The target is ribonuclease VapC from Lentisphaeria.

Target sequence: MVTNGFLVDTDIIIRHLRGRQGSEIATKLITENLDEIKISVITVSELYAGVKGIAEETQLNKFLDVFEELPVDLEIAAKAGYFKNKWYSSHGSGLADCLIAATADHHKLTLVTGNFKHFPMLEDKLKVDE

Starting antibody Fv, with VH and VL each numbered sequentially: VH: EVQLVESGGGLIQPGGSLRLSCAASGFTFSSYHMSWVRQAPGKGLEWVSVIERNGDTDYADSVKGRFTISRDNSKNTLYLQMNSLRAEDTAVYYCARDDRKRSFDVWGQGTTVTVSS VL: DIQLTQSPSFLSASVGDRVTITCRASQGNVLFLAWYQQKPGKAPKLLIYAAIRLQSGVPSRFSGSGSGTEFTLTISSLQPEDFATYYCLHSWGDYTFGLGTKVEIK

All structures and binding outcomes described here are computed predictions, not measurements.

## Variant 1: VH 53, VL 32

VH arginine 53, salt-bridged to target Asp65, goes to aspartate, and VL phenylalanine 32, against target Leu34 and Val66, to tyrosine. Relative to the starting design, this variant probably binds far worse. No reliable pose emerges, though repulsion between the new carboxylate and Asp65 is a plausible cause. The start remains the working design.

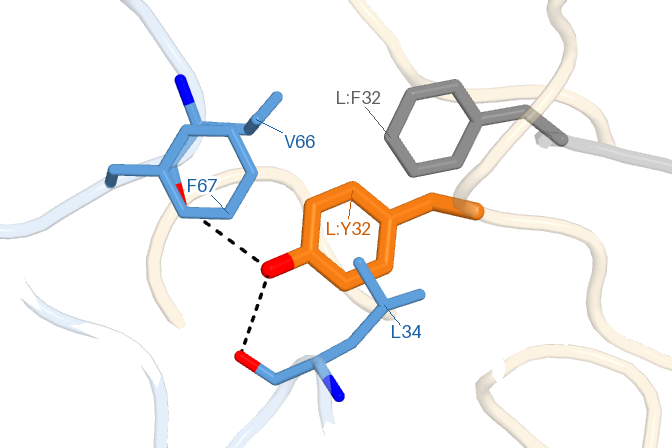
VL phenylalanine 32 to tyrosine, with the old side chain gray, the new one orange, and target Leu34, Val66 and Phe67 blue. These views use one predicted model apiece and draw its polar contacts as dashes; only those that persist from model to model count as bonds in the text.

## Variant 2: VL 53 and 92

VL arginine 53 goes to threonine and VL tryptophan 92 to tyrosine. The arginine pairs with target Asp35, touches Leu34 and hydrogen-bonds to the Thr31 and Glu32 backbone; the tryptophan lies against target Lys62 and Phe63. For this variant, predicted binding is weaker. Its placement is uncertain, but threonine seems too short to take over the arginine's contacts.

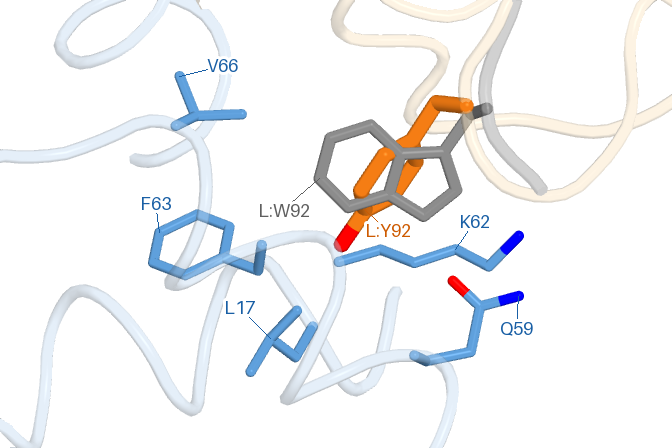
VL tryptophan 92 to tyrosine, near target Lys62 and Phe63.

## Variant 3: VH 53, VL 53

VH arginine 53 goes to tyrosine and VL arginine 53 to methionine, replacing the partners of target Asp65 and Asp35, respectively. Modelling suggests that this severely hinders recognition. No convincing complex forms, perhaps because both acids lose a countercharge.

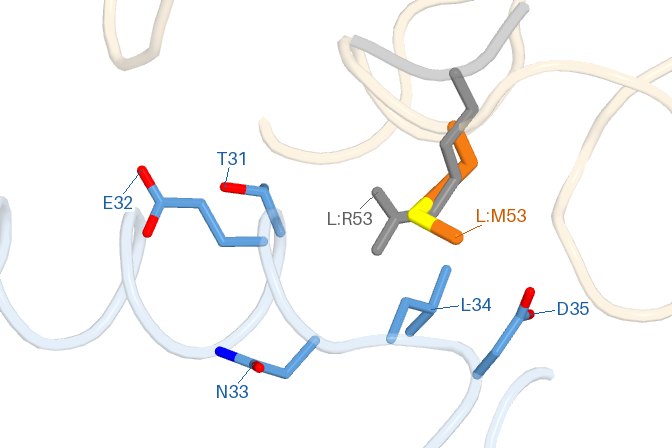
VL arginine 53 to methionine, beside target Thr31 through Asp35.

## Variant 4: VH 53 and 100

VH arginine 53, the partner of target Asp65, goes to histidine, and VH arginine 100, hydrogen-bonded to the target Val66 backbone, to phenylalanine. Compared with the working design, the pair probably binds much worse. The pose is unresolved, but losing positive charge near Asp65 may contribute.

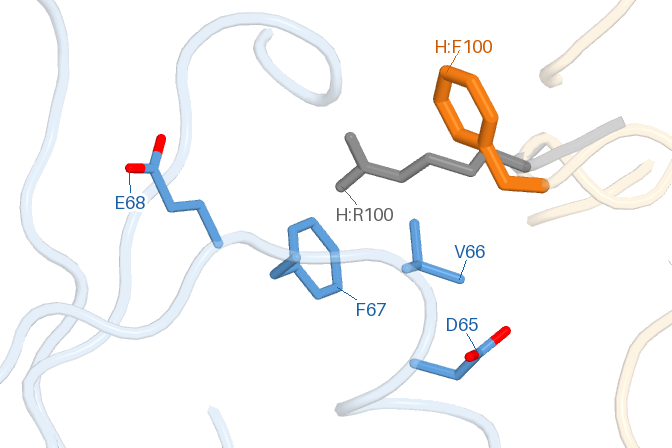
VH arginine 100 to phenylalanine, overlaid on the earlier design's pose, near target Asp65 through Glu68.

## Variant 5: VH 102, VL 92

In CDR-H3, VH arginine 102, close to target Lys62, goes to glutamine. In CDR-L3, VL tryptophan 92, against target Lys62 and Phe63, goes to histidine. The resulting interface is predicted to bind better, and this becomes the working design. VH Gln102 hydrogen-bonds to the Lys62 backbone, while VL His92 rests on target Gln59. Relief of repulsion between positive charges is a likely reason, although neither replacement is tested alone.

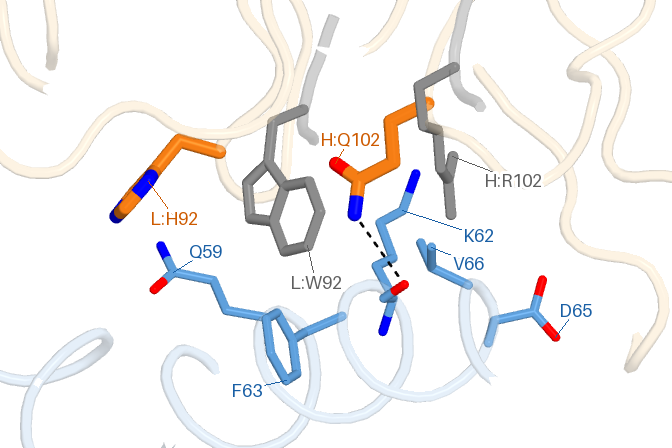
VL tryptophan 92 to histidine and VH arginine 102 to glutamine, around target Gln59, Lys62 and Phe63.

## Variant 6: VH 53, VL 52

VH arginine 53, still paired with target Asp65, goes to histidine, and VL isoleucine 52, against target Thr31 and Glu32, to threonine. The model indicates greatly impaired recognition. It settles on no clear pose; mostly neutral histidine may be a poor substitute beside an acid.

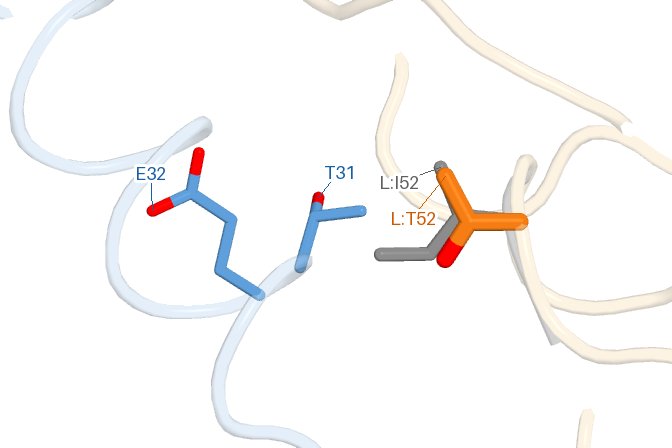
VL isoleucine 52 to threonine, beside target Thr31 and Glu32.

## Variant 7: VH 53, VL 93

VH arginine 53, bridging to target Asp65, goes to lysine, and VL glycine 93, which grazes target Gln59 and Lys62, to glutamine. Against the working design, this variant probably binds far better, and both replacements are carried forward.

VL Gln93 lies along Gln59 and hydrogen-bonds to that residue's backbone, while its own backbone bonds to Lys62. VH Lys53 hardly reaches Asp65, but VH Arg100 takes over the salt bridge. VH Lys101 settles against target Leu34 and Val66, and VH Gln102 loses its hydrogen bond. The gain plausibly comes from new CDR-L3 contacts together with this rearrangement.

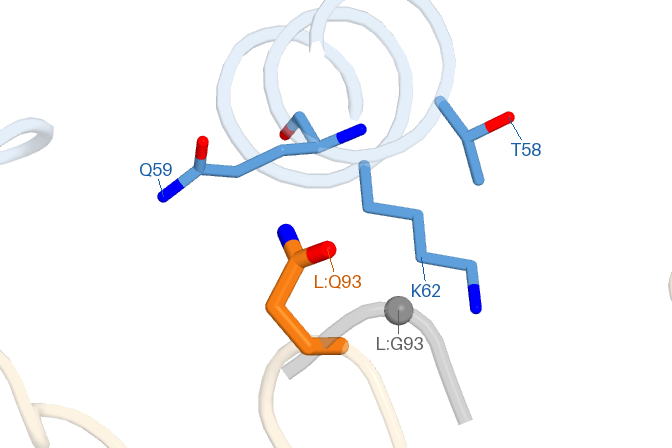
VL glycine 93 to glutamine, near target Thr58, Gln59 and Lys62.

## Variant 8: VL 92 and 93

VL histidine 92, now without a stable contact, goes back to tryptophan, and VL glutamine 93, bonded to target Gln59 and Lys62, to threonine. For this variant, the computed interface is weaker. The tryptophan reaches target Leu17 and Lys62, and the threonine still touches Gln59, but both hydrogen bonds disappear. The added packing apparently does not compensate.

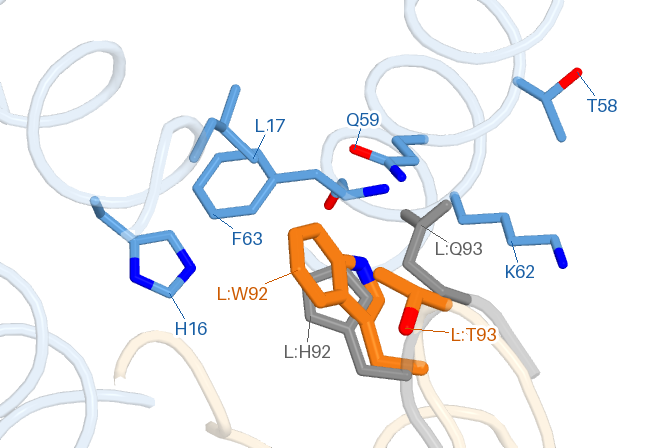
VL histidine 92 to tryptophan and glutamine 93 to threonine, near target Leu17, Gln59 and Lys62.

## Variant 9: VL 52 and 93

VL isoleucine 52, on target Thr31, goes to threonine, and VL glutamine 93, on target Gln59 and Lys62, back to glycine. Modelling suggests that recognition suffers greatly. The threonine holds no lasting contact and the glycine only brushes Lys62, while VL Arg53 and framework VL Ser67 release Thr31. Loosening at both sites probably explains the loss.

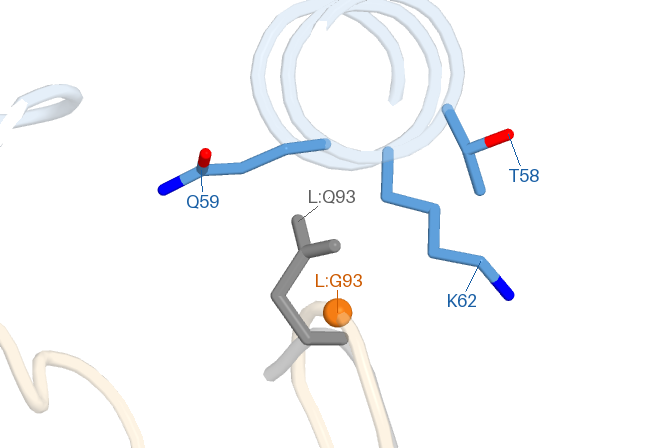
VL glutamine 93 to glycine, near target Gln59 and Lys62.

## Variant 10: VH 58, VL 29

VH aspartate 58, with no consistent contact, goes to tyrosine. VL asparagine 29, which touches target His16 and Gly19 and bonds to the Leu17 backbone, goes to glycine. Relative to the working design, binding is probably much weaker. The tyrosine merely skims target Thr58 and Lys62, and the glycine target His16 and Thr27; VH Lys101 also leaves target Val66. CDR-L1 seems to lose an anchor for little return.

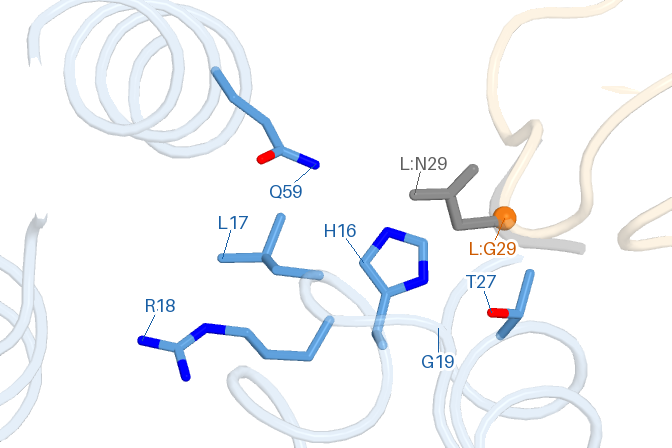
VL asparagine 29 to glycine, beside target His16 through Gly19.

## Variant 11: VL 32 and 50

VL phenylalanine 32, spanning target Leu34 and Val66, goes to leucine, and VL alanine 50, just reaching target Thr31 and Leu34, to valine. This interface is expected to bind far worse. The valine meets Leu34, but the leucine keeps only Val66, and VL Arg53 loses Thr31 and Leu34. Leucine may be too small to span the patch, and valine may crowd its neighbours.

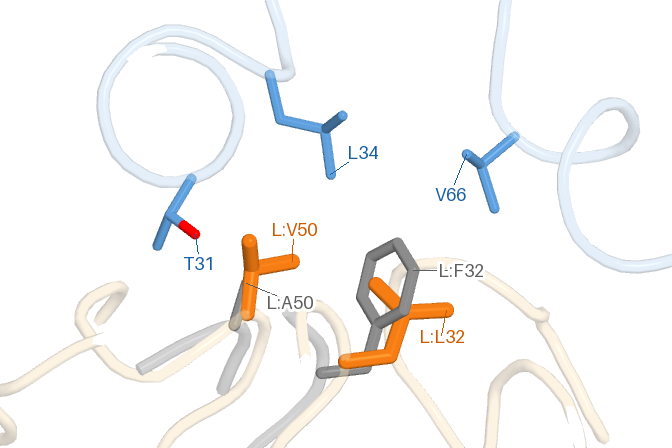
VL phenylalanine 32 to leucine and alanine 50 to valine, near target Thr31, Leu34 and Val66.

## Variant 12: VL 53 and 92

VL arginine 53, engaging target Thr31, Leu34 and Asp35, goes to histidine, and VL histidine 92, largely unengaged, to methionine. The model points to much poorer recognition. The new histidine preserves the Thr31 and Leu34 contacts but not the Asp35 salt bridge, and VL Ser67 leaves Thr31. The methionine adds contacts with target Lys62 and Phe63, so the missing charge is the likelier cause.

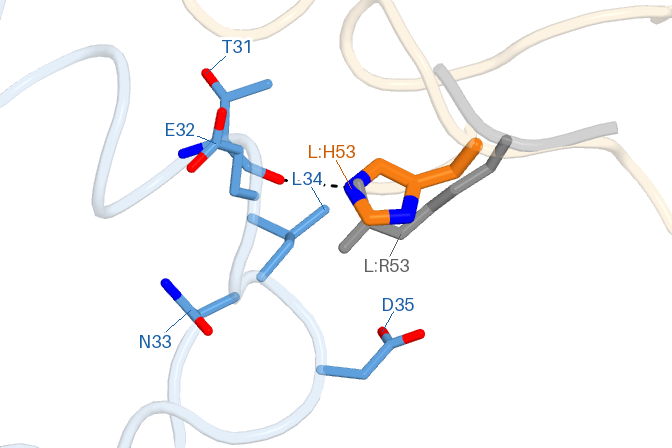
VL arginine 53 to histidine, beside target Thr31, Leu34 and Asp35.

## Variant 13: VL 29 and 93

VL asparagine 29, on target His16, Leu17 and Gly19, goes to threonine, and VL glutamine 93, on target Gln59 and Lys62, to tryptophan. Compared with the working design, this probably binds far worse. The threonine retains only His16; the tryptophan covers Leu17 and Gln59 and keeps the Lys62 bond. Hydrogen bonds to the Leu17 and Gln59 backbones vanish, suggesting that bulk cannot replace them.

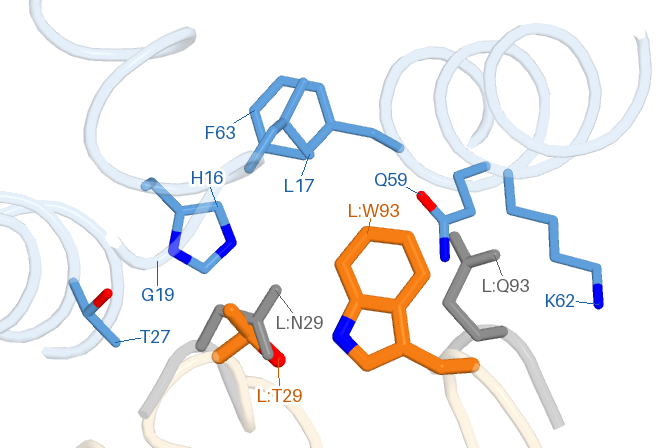
VL glutamine 93 to tryptophan and asparagine 29 to threonine, near target His16, Leu17 and Gln59.

## Variant 14: VH 101, VL 53

VH lysine 101 goes to arginine and VL arginine 53 to asparagine; both originals touch target Leu34 and pair with Asp35. For this variant, predicted binding falls sharply. Without a dependable pose, contacts cannot explain why, though VL 53 again loses its charge.

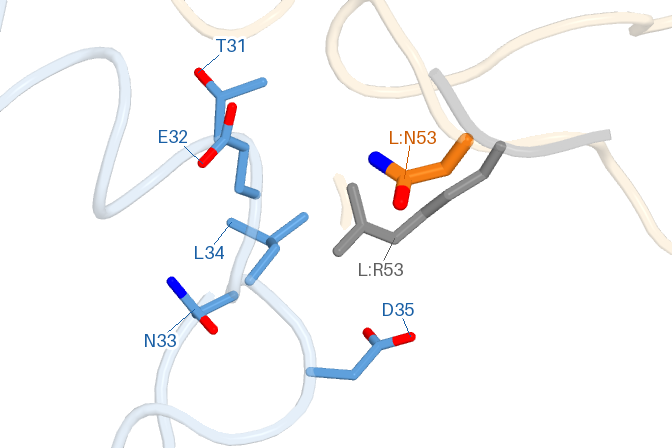
VL arginine 53 to asparagine, beside target Thr31 through Asp35.

## Variant 15: VL 32 and 52

VL phenylalanine 32, over target Leu34 and Val66, goes to leucine, and VL isoleucine 52, on target Thr31, to phenylalanine. Modelling suggests that this strongly hinders recognition. Leucine again covers half the patch, this time Leu34, and the new ring scarcely meets target Thr31 and Glu32. VL His92 gains target Phe63, but VL Gln93 loses both hydrogen bonds, hinting at a shifted light chain.

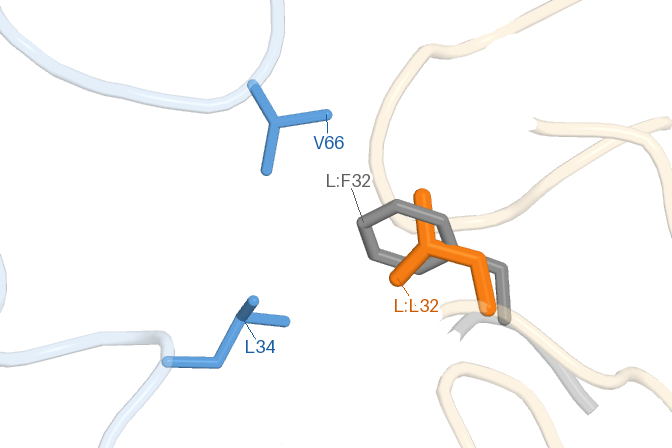
VL phenylalanine 32 to leucine, near target Leu34 and Val66.

## Variant 16: VL 30 and 93

VL valine 30, lightly touching target Thr27 and Thr31, goes to histidine, and VL glutamine 93, bonded to target Gln59 and Lys62, to asparagine. Against the working design, the pair probably binds much worse. The histidine rests on Thr27, but neighbouring VL Asn29 loses target His16, Leu17 and Gly19. VL Asn93, one methylene shorter than glutamine, misses the Gln59 backbone bond. Either loss could be responsible.

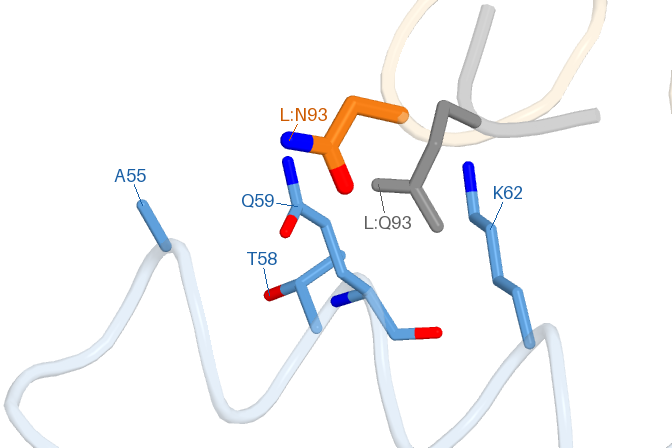
VL glutamine 93 to asparagine, near target Gln59 and Lys62.

## Variant 17: VH 52, VL 29

VH glutamate 52, marginally contacting target Lys62, goes to glutamine, and VL asparagine 29, on target His16, Leu17 and Gly19, to threonine. This interface is predicted to be far weaker. The glutamine stays peripheral, the threonine keeps only Gly19, and VH Lys101 loses target Leu34 and Asp35. These losses seem to outweigh the contacts VH Lys53 and VH Gln102 regain.

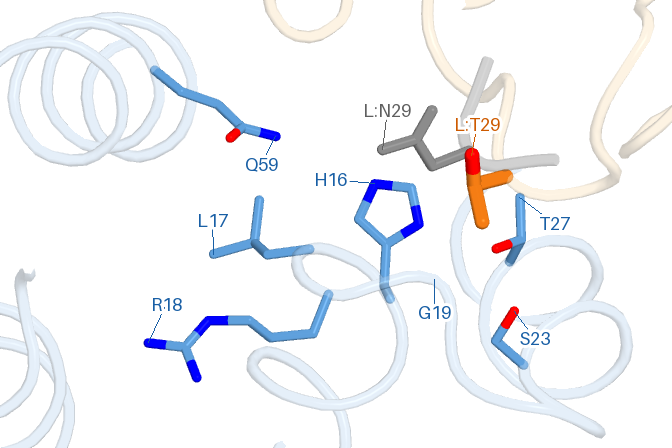
VL asparagine 29 to threonine, beside target His16 through Gly19.

## What the target wants

The best design is variant 7, predicted to bind far better than the start. It carries VH arginine 53 to lysine, VH arginine 102 to glutamine, VL tryptophan 92 to histidine and VL glycine 93 to glutamine.

Final sequence: VH: EVQLVESGGGLIQPGGSLRLSCAASGFTFSSYHMSWVRQAPGKGLEWVSVIEKNGDTDYADSVKGRFTISRDNSKNTLYLQMNSLRAEDTAVYYCARDDRKQSFDVWGQGTTVTVSS VL: DIQLTQSPSFLSASVGDRVTITCRASQGNVLFLAWYQQKPGKAPKLLIYAAIRLQSGVPSRFSGSGSGTEFTLTISSLQPEDFATYYCLHSHQDYTFGLGTKVEIK

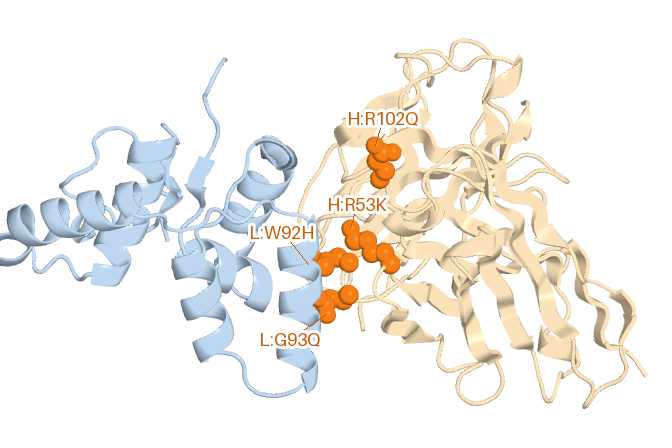
The final complex, target pale blue and binder pale orange, with side chains that differ from the start as orange spheres.

Because replacements come in pairs, preferences at single positions are inferences. The predictions favor positive side chains facing the target's acids: VH Lys101 and VL Arg53 at Asp35, and VH Arg100 and a basic VH 53 near Asp65. A direct salt bridge from VH Lys53 is not sufficient, since it appears in several poorer variants. Near target Lys62, they favor a neutral VH 102.

They also favor amides of the right reach for the target's backbone, with VL Asn29 at Leu17 and VL Gln93 at Gln59. Hydrophobic support comes from VL Phe32 across target Leu34 and Val66, VL Leu31 against target His16, Ile30 and Phe63, and VL Ile52 on target Thr31.

The changes they disfavor are removing the positive charge at either chain's position 53, shrinking VL Phe32, and trading the amides' hydrogen bonds for extra bulk.